Interviewer: What is the target, and where does the binder sit?

Designer: It is the PqqA binding protein from Pseudomonadota. The binder, a nanobody, sits across its helices and a neighbouring strand and loops. All structures and binding effects here are computed predictions rather than measurements.

Interviewer: The target sequence is: MNGPSLATTVVPRVGAGFRLQWEPAQDAHVLLYPEGMVKLNPSAGEIMKRCDGERSLGAIVNELETVFNAQGLHGDVEAFVRMAGQQRWLQWD

The starting nanobody is: EVQLVESGGGLVQPGGSLRLSCAASGFVFIIDDMSWVRQAPGKGLEWVATISSSGGSTDYVDSVKGRFTISRDNAKKSLYLQMNSLRAEDTAVYYCARYDVTGDGLEYRGQGTLVTVSS

The two are predicted to dock like this:
Amino acid sequence: MNGPSLATTVVPRVGAGFRLQWEPAQDAHVLLYPEGMVKLNPSAGEIMKRCDGERSLGAIVNELETVFNAQGLHGDVEAFVRMAGQQRWLQWD
Amino acid sequence: EVQLVESGGGLVQPGGSLRLSCAASGFVFIIDDMSWVRQAPGKGLEWVATISSSGGSTDYVDSVKGRFTISRDNAKKSLYLQMNSLRAEDTAVYYCARYDVTGDGLEYRGQGTLVTVSS
Repeated sequence: MNGPSLATTVVPRVGAGFRLQWEPAQDAHVLLYPEGMVKLNPSAGEIMKRCDGERSLGAIVNELETVFNAQGLHGDVEAFVRMAGQQRWLQWD
Repeated sequence: EVQLVESGGGLVQPGGSLRLSCAASGFVFIIDDMSWVRQAPGKGLEWVATISSSGGSTDYVDSVKGRFTISRDNAKKSLYLQMNSLRAEDTAVYYCARYDVTGDGLEYRGQGTLVTVSS
């Protein structure tokens, strides 16, 4: 994989130029930007809504594991956050 | 990497049964809806069934209703398709699929598993 693993202490937030919003008509979260929107699937929405610039990656994983009664989500959540960072949907530091 | 590995296909007589399995890895399986799609020889892809992340809501293409049952085991990150009363028209390569993170398209990543229904 190009680039290092994300530290559990990184604090992601929705990237500049995007706004995360719940859209009742779509029954989904959407990312709004000047020329359109991206409809998120359920896992993307659950991760992105917790990316508030205050929760660390570790905290986000722990919350998802608690809410969904699951374990071992860190690798999968990190993979999403890295992809979302590449798309500029998320940013950190 | 997202990986979906299908298994359980084979040759079966009309009226017979098969159970397909899909092992998933590389994404947060327990939160996402999952689907089966199939491709008959020389045909395009056809959506077969979808199951919600919790397993509480299912939907099927009309041609398989009452004969196929989609299920999942979130602890094992596995998706299943129980196929009963098989017909020749069910002959296809079956793929498990999840929606892309954009939510607008299905994504499938395996080689699929071939189901042949023939007398």

Numbering is sequential along each chain, not an antibody scheme. Edited residues are the binder's, and the partners they touch are the target's.

Val28 in the CDR1 loop rests against Leu73 and Asp76, and Thr102 in CDR3 against Val38. What do Val28Lys and Thr102Leu do to binding?

Designer: They greatly weaken predicted binding, leaving no reliable pose. Burying lysine's charge may be costly, but the edits aren't separated.

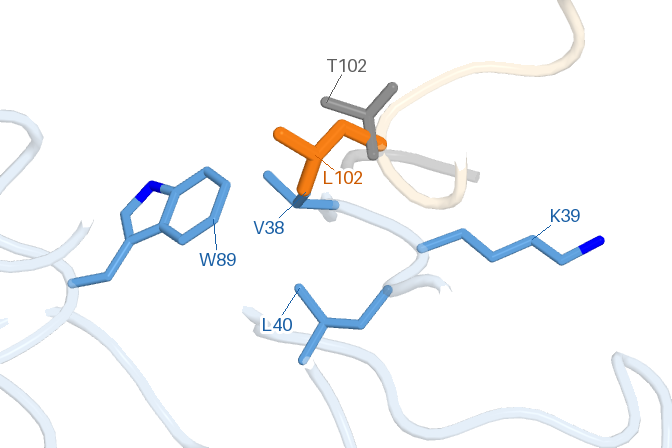
Thr102Leu overlaid on the baseline pose near target Val38 and Trp89, with the old side chain gray, the new one orange and target residues blue. Each close-up shows one of several predicted models, with close polar atoms joined by dashes; only those that persist from model to model count as bonds in the text.

Interviewer: Ile30 touches Phe68 and Leu73, Asp33 has no steady partner, and Asp100's backbone hydrogen-bonds to Asn41. Ile30Leu, Asp33Pro and Asp100Ala would impair recognition. True?

Designer: Not true; predicted recognition improves, making this the baseline. Leu30 adds Ala70, Pro33 meets Pro42, and binder Asp32 settles against Ser43, while Ala100 only grazes Asn41. The broader CDR1 packing probably helps.

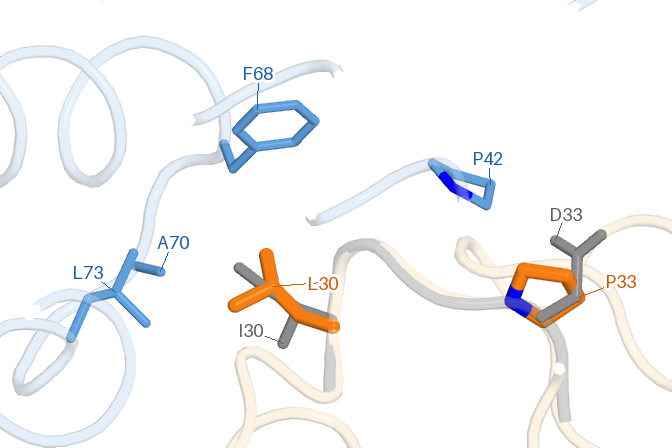
Ile30Leu and Asp33Pro beside target Pro42, Phe68, Ala70 and Leu73.

Interviewer: Val28 now touches Leu73, Asp76 and Val77. Would you keep Val28Ile or drop it?

Designer: Drop it; modelled binding suffers badly. Ile28 retains Val77 but trades the others for Ile47, and binder Leu30 loses Ala70. Even one extra carbon seems to displace the loop.

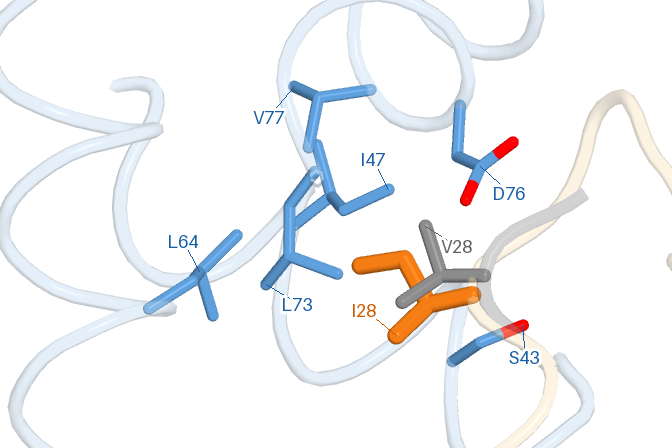
Val28Ile among target Ile47, Leu73, Asp76 and Val77.

Interviewer: Thr102 touches Val38 and Trp89; Glu107 has no steady contact. Does Thr102Ser with Glu107Asp hurt or help?

Designer: It helps predicted binding and becomes the baseline. Ser102 keeps only Trp89, and Asp107 gains no partner, so contacts don't explain the improvement.

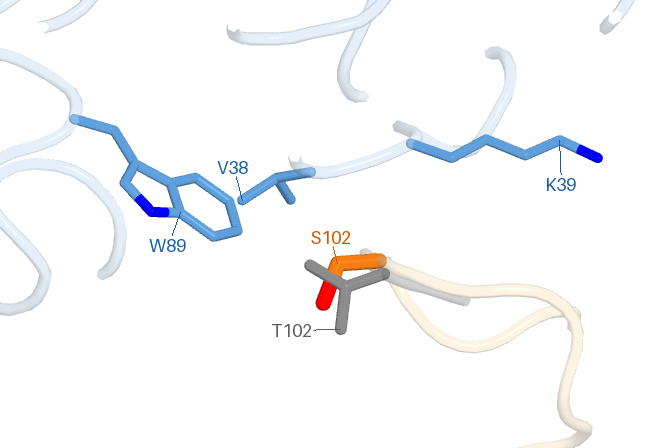
Thr102Ser near target Val38, Lys39 and Trp89.

Interviewer: Phe27 and Gly103 make backbone hydrogen bonds to Asp76 and Lys39 respectively. Ile31 touches Pro42, Ser43, Glu46 and Phe68. What do Phe27His, Ile31Leu and Gly103Tyr do?

Designer: They sharply weaken computed binding, and the pose becomes uncertain. Tyrosine may crowd the backbone pairing that glycine allows, though any of the three could contribute.

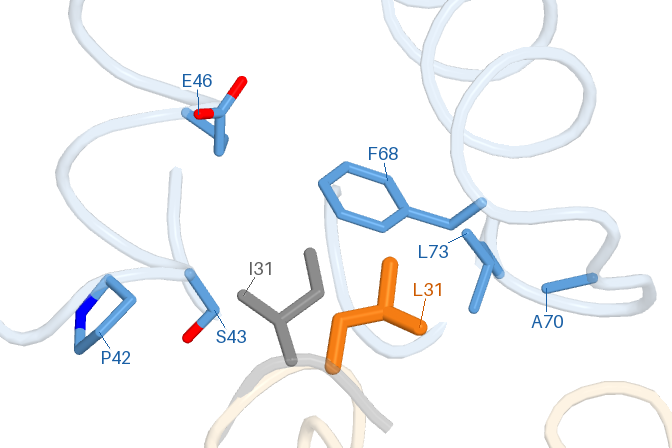
Ile31Leu near target Pro42, Ser43, Glu46 and Phe68.

Interviewer: Ile31 has those same partners, while Val101 touches Trp89 and pairs backbones with Asn41. Ile31Tyr with Val101Gln would impair recognition. True?

Designer: True, severely, in the prediction. No dependable pose emerges, perhaps because two compact hydrophobic side chains become larger and more polar.

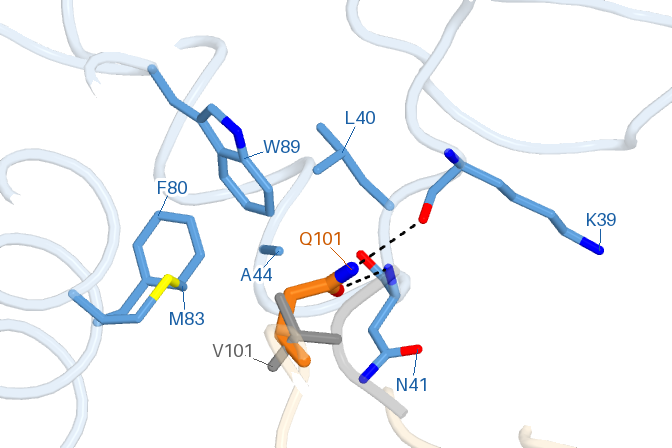
Val101Gln near target Asn41, Phe80, Met83 and Trp89.

Interviewer: Ile31 holds that same patch, Ala100 grazes Asn41, and Ser102 touches Trp89. Keep or drop the mutant with Ile31Leu, Ala100Ser and Ser102Thr?

Designer: Drop it; predicted binding suffers. Ser100's backbone bonds to Asn41 and Thr102 regains Val38, but Leu31 loses Pro42. Binder Leu30 also loses Ala70 and Leu73, and binder Gly103 its Lys39 bond. The losses apparently outweigh the gains.

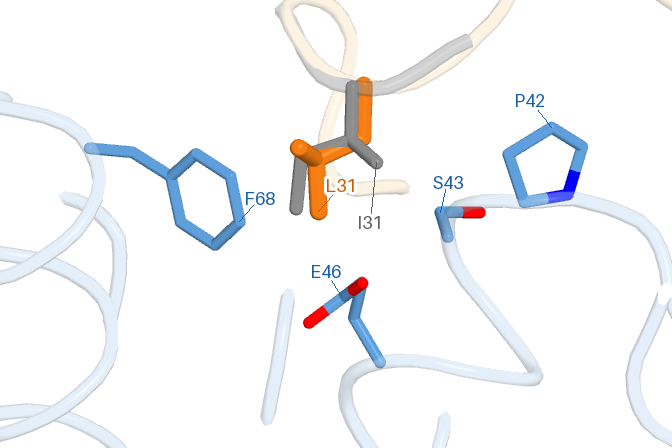
Ile31Leu beside target Pro42, Ser43, Glu46 and Phe68.

Interviewer: Pro33 lies against Pro42, and Ser102 against Trp89. Say whether Pro33Trp with Ser102Trp hurts or helps.

Designer: It hurts modelled binding greatly. Trp102 adds Val38 and Met83, but Trp33 hardly reaches Pro42. Losing proline's fit and rigidity may cost more than the added packing returns.

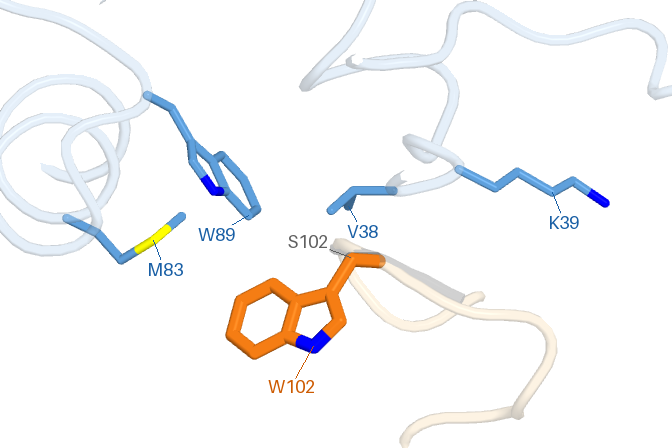
Ser102Trp near target Val38, Met83 and Trp89.

Interviewer: Tyr99's backbone hydrogen-bonds to Asn41. What does Tyr99Gln do?

Designer: It strengthens predicted binding and becomes the baseline. Gln99 keeps the bond and also nestles against Asn41, although binder Leu30 loses Leu73. A slimmer, flexible amide probably suits that polar neighbour better.

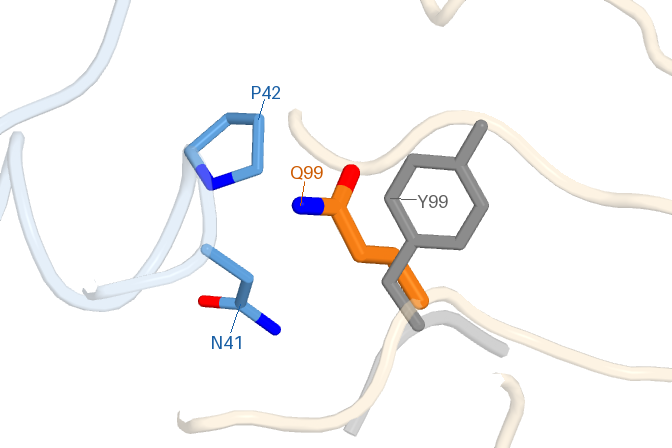
Tyr99Gln beside target Asn41 and Pro42.

Interviewer: Gly26 skims Asp76 and Ala79, Arg98 has no steady partner, and Gly103 pairs backbones with Lys39. Gly26Glu, Arg98Ser and Gly103Leu would impair recognition. True?

Designer: True; predicted recognition falls steeply, with no trustworthy pose. Glutamate might repel target Asp76, and either glycine may lack room for a side chain.

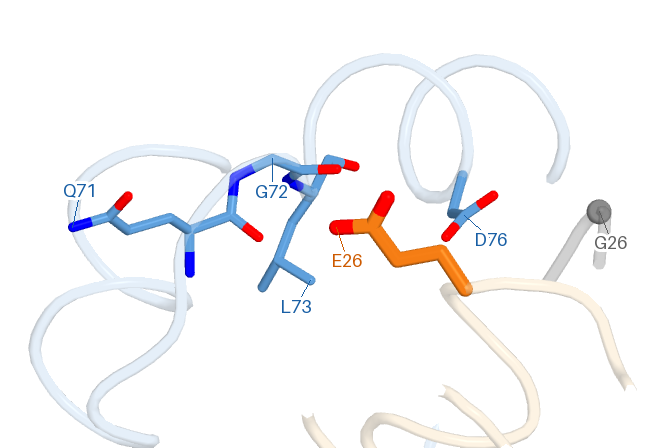
Gly26Glu overlaid on the baseline pose near target Gln71, Gly72 and Asp76.

Interviewer: Phe27's backbone bonds to Asp76, and Val28 touches Leu73 and Asp76. Keep or drop Phe27Asn with Val28Arg?

Designer: Drop it; computed binding suffers heavily. Asn27 bonds to Gly72's backbone instead, and Arg28 bonds to Ser43 but leaves Leu73. Binder Val101 gains Phe80, yet Leu30 loses Phe68, and Ile31 loses Pro42 and Glu46. The new hydrogen bonds seem poor compensation for CDR1's packing.

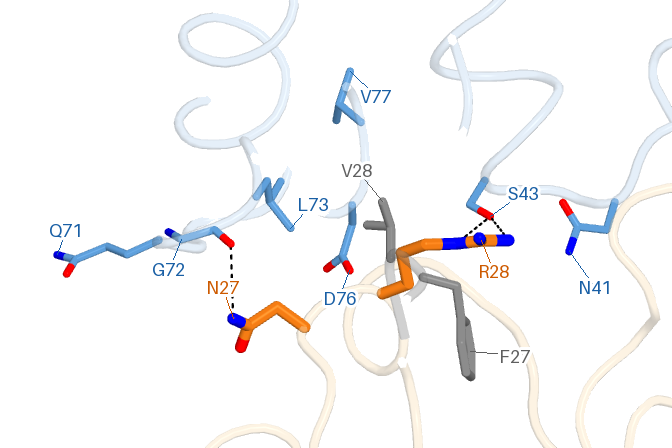
Phe27Asn and Val28Arg near target Ser43, Gly72 and Asp76.

Interviewer: Ile31 sits against Pro42, Ser43, Glu46 and Phe68. Does Ile31Arg hurt or help?

Designer: It hurts predicted binding badly. Arg31 keeps those partners and forms a salt bridge with Glu46, while binder Phe27 gains Ser43, Ile47 and Phe68. However, binder Val28 loses Asp76, and Leu30 loses Phe68 and Ala70. Accommodating arginine apparently rearranges the loop.

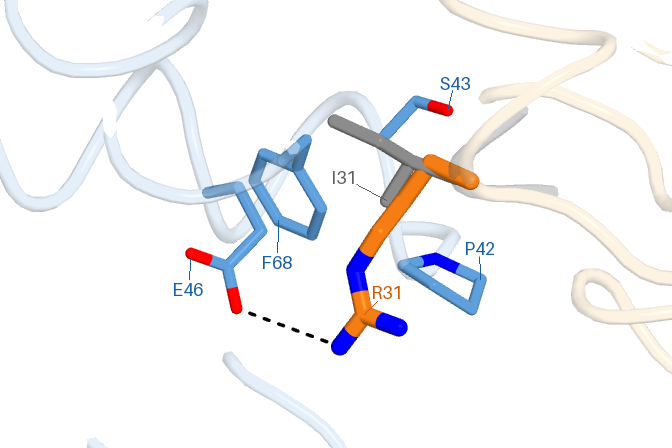
Ile31Arg beside target Pro42, Ser43, Glu46 and Phe68.

Interviewer: With Ile31 on that patch and Leu106 lacking steady contact, what do Ile31Leu and Leu106Phe do?

Designer: They weaken modelled binding. Phe106 finds no partner, Leu31 loses Pro42, and binder Leu30 loses Ala70. These recurring losses suggest that isoleucine's branching near the backbone matters.

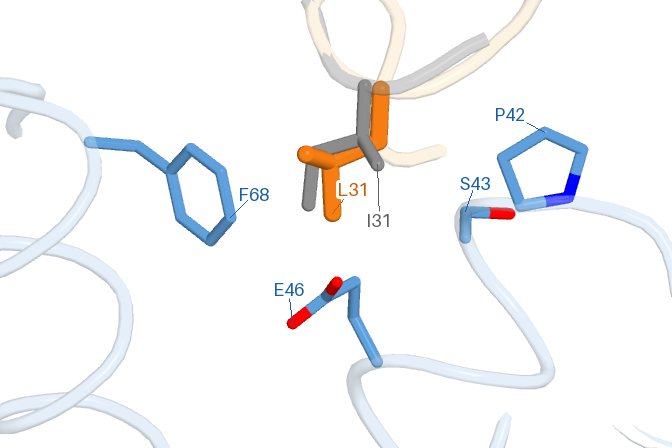
Ile31Leu among target Pro42, Ser43, Glu46 and Phe68.

Interviewer: Val28 touches Leu73 and Asp76, and Gly103 bonds to Lys39. Val28Trp with Gly103Glu would impair recognition. True?

Designer: True; a large loss is predicted. Trp28 spreads across Ser43, Glu46, Ile47, Leu64, Phe68 and Leu73, while binder Leu30 loses Phe68 and Ala70. Glu103 merely brushes Lys39, though binder Asp104 now leans on it. Added bulk probably unsettles both loops.

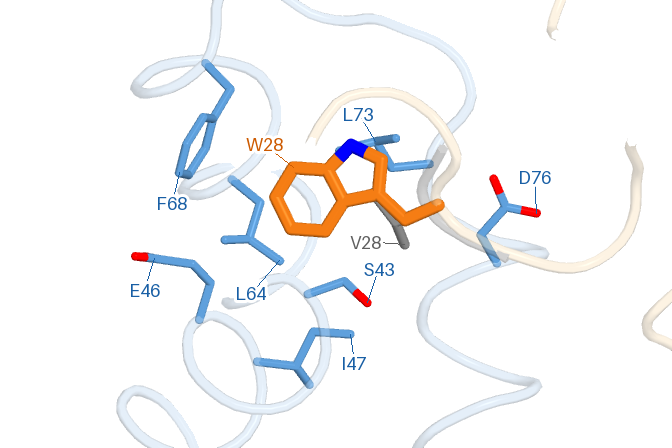
Val28Trp among target Ile47, Leu64, Phe68 and Leu73.

Interviewer: Gly26 skims Asp76 and Ala79, Leu30 touches Phe68 and Ala70, and Ser102 touches Trp89. Keep or drop Gly26Asp, Leu30Phe and Ser102Asp?

Designer: Drop them; expected binding suffers greatly. Asp26 only grazes Gln71, Phe30 has no steady contact, and Asp102 just brushes Val38, Lys39 and Trp89. Binder Asp32 loses a hydrogen bond to Asn41, and binder Asp104 a salt bridge with Lys39. Bulk, charge or both could be responsible.

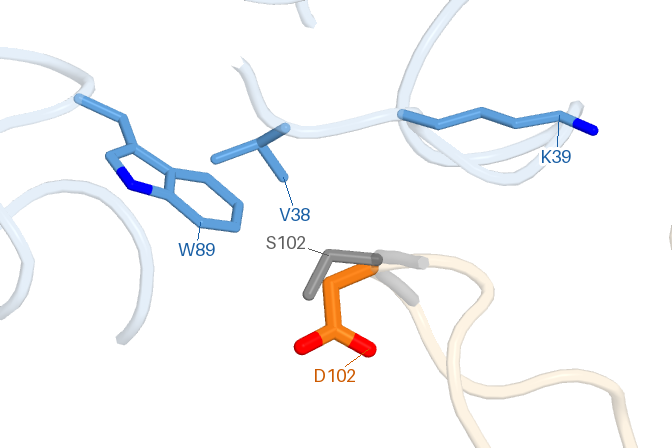
Ser102Asp near target Val38, Lys39 and Trp89.

Interviewer: Phe27's backbone bonds to Asp76, while Val101 pairs with Asn41 and touches Trp89. Does Phe27Gln with Val101Lys hurt or help?

Designer: It hurts predicted binding severely, leaving no credible pose. Lysine probably suits the hydrophobic surface around target Trp89 poorly, though its effect isn't isolated.

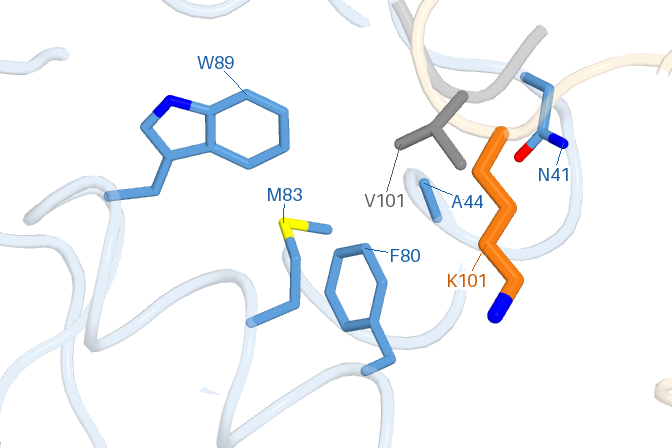
Val101Lys near target Phe80, Met83 and Trp89.

Interviewer: Leu30 touches Phe68 and Ala70, Asp32 hydrogen-bonds to Asn41 and Ser43, and Asp104 forms the Lys39 salt bridge. What do Leu30Ile, Asp32Asn and Asp104Trp do?

Designer: They greatly weaken computed binding. Ile30 scarcely reaches its partners, Asn32 bonds only to Ser43, and Trp104 lies against target Gln26 and Lys39 without the bridge. Looser packing and lost polar bonds likely combine.

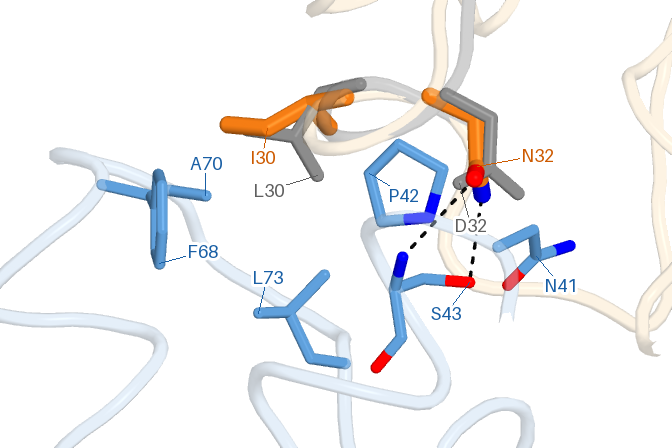
Leu30Ile and Asp32Asn near target Asn41, Ser43, Phe68 and Ala70.

Interviewer: Which design ranks highest overall?

Designer: The baseline carrying Ile30Leu, Asp33Pro, Tyr99Gln, Asp100Ala, Thr102Ser and Glu107Asp, predicted to bind far better than the start.

Its sequence is: EVQLVESGGGLVQPGGSLRLSCAASGFVFLIDPMSWVRQAPGKGLEWVATISSSGGSTDYVDSVKGRFTISRDNAKKSLYLQMNSLRAEDTAVYYCARQAVSGDGLDYRGQGTLVTVSS

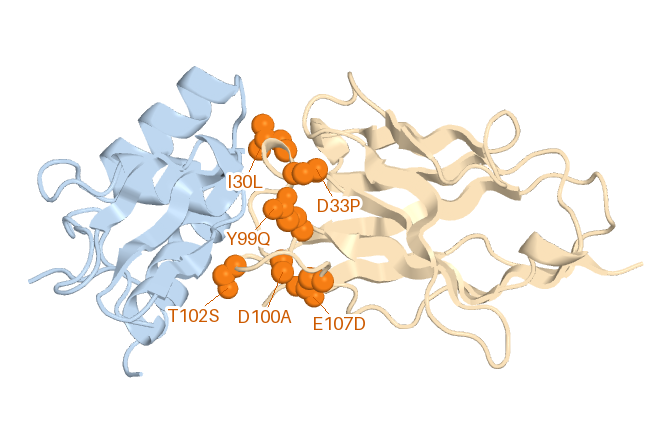
The whole final complex, with the target pale blue, the binder pale orange and side chains that differ from the start as orange spheres.

Interviewer: What does this target want from a binder?

Designer: The predictions favor precisely sized hydrophobic side chains in CDR1: Val28 against Leu73, Leu30 against Phe68 and Ala70, and Ile31 and Pro33 against Pro42. Around them, binder Asp32 bonds to Asn41 and Ser43, while Phe27's backbone and framework Lys77 engage target Asp76.

In CDR3, they favor Gln99 against Asn41, compact Val101 and Ser102 against Trp89, backbone pairing through Val101 and Gly103, and acidic Asp104 opposite Lys39. Only the preferences at 28, 31 and 99 rest on single edits; the others are less certain.

They disfavor enlarging Val28, reshaping Ile31, putting polar side chains at 101 and replacing the interface glycines. New contacts seldom appear to pay when they dislodge the neighbouring ones.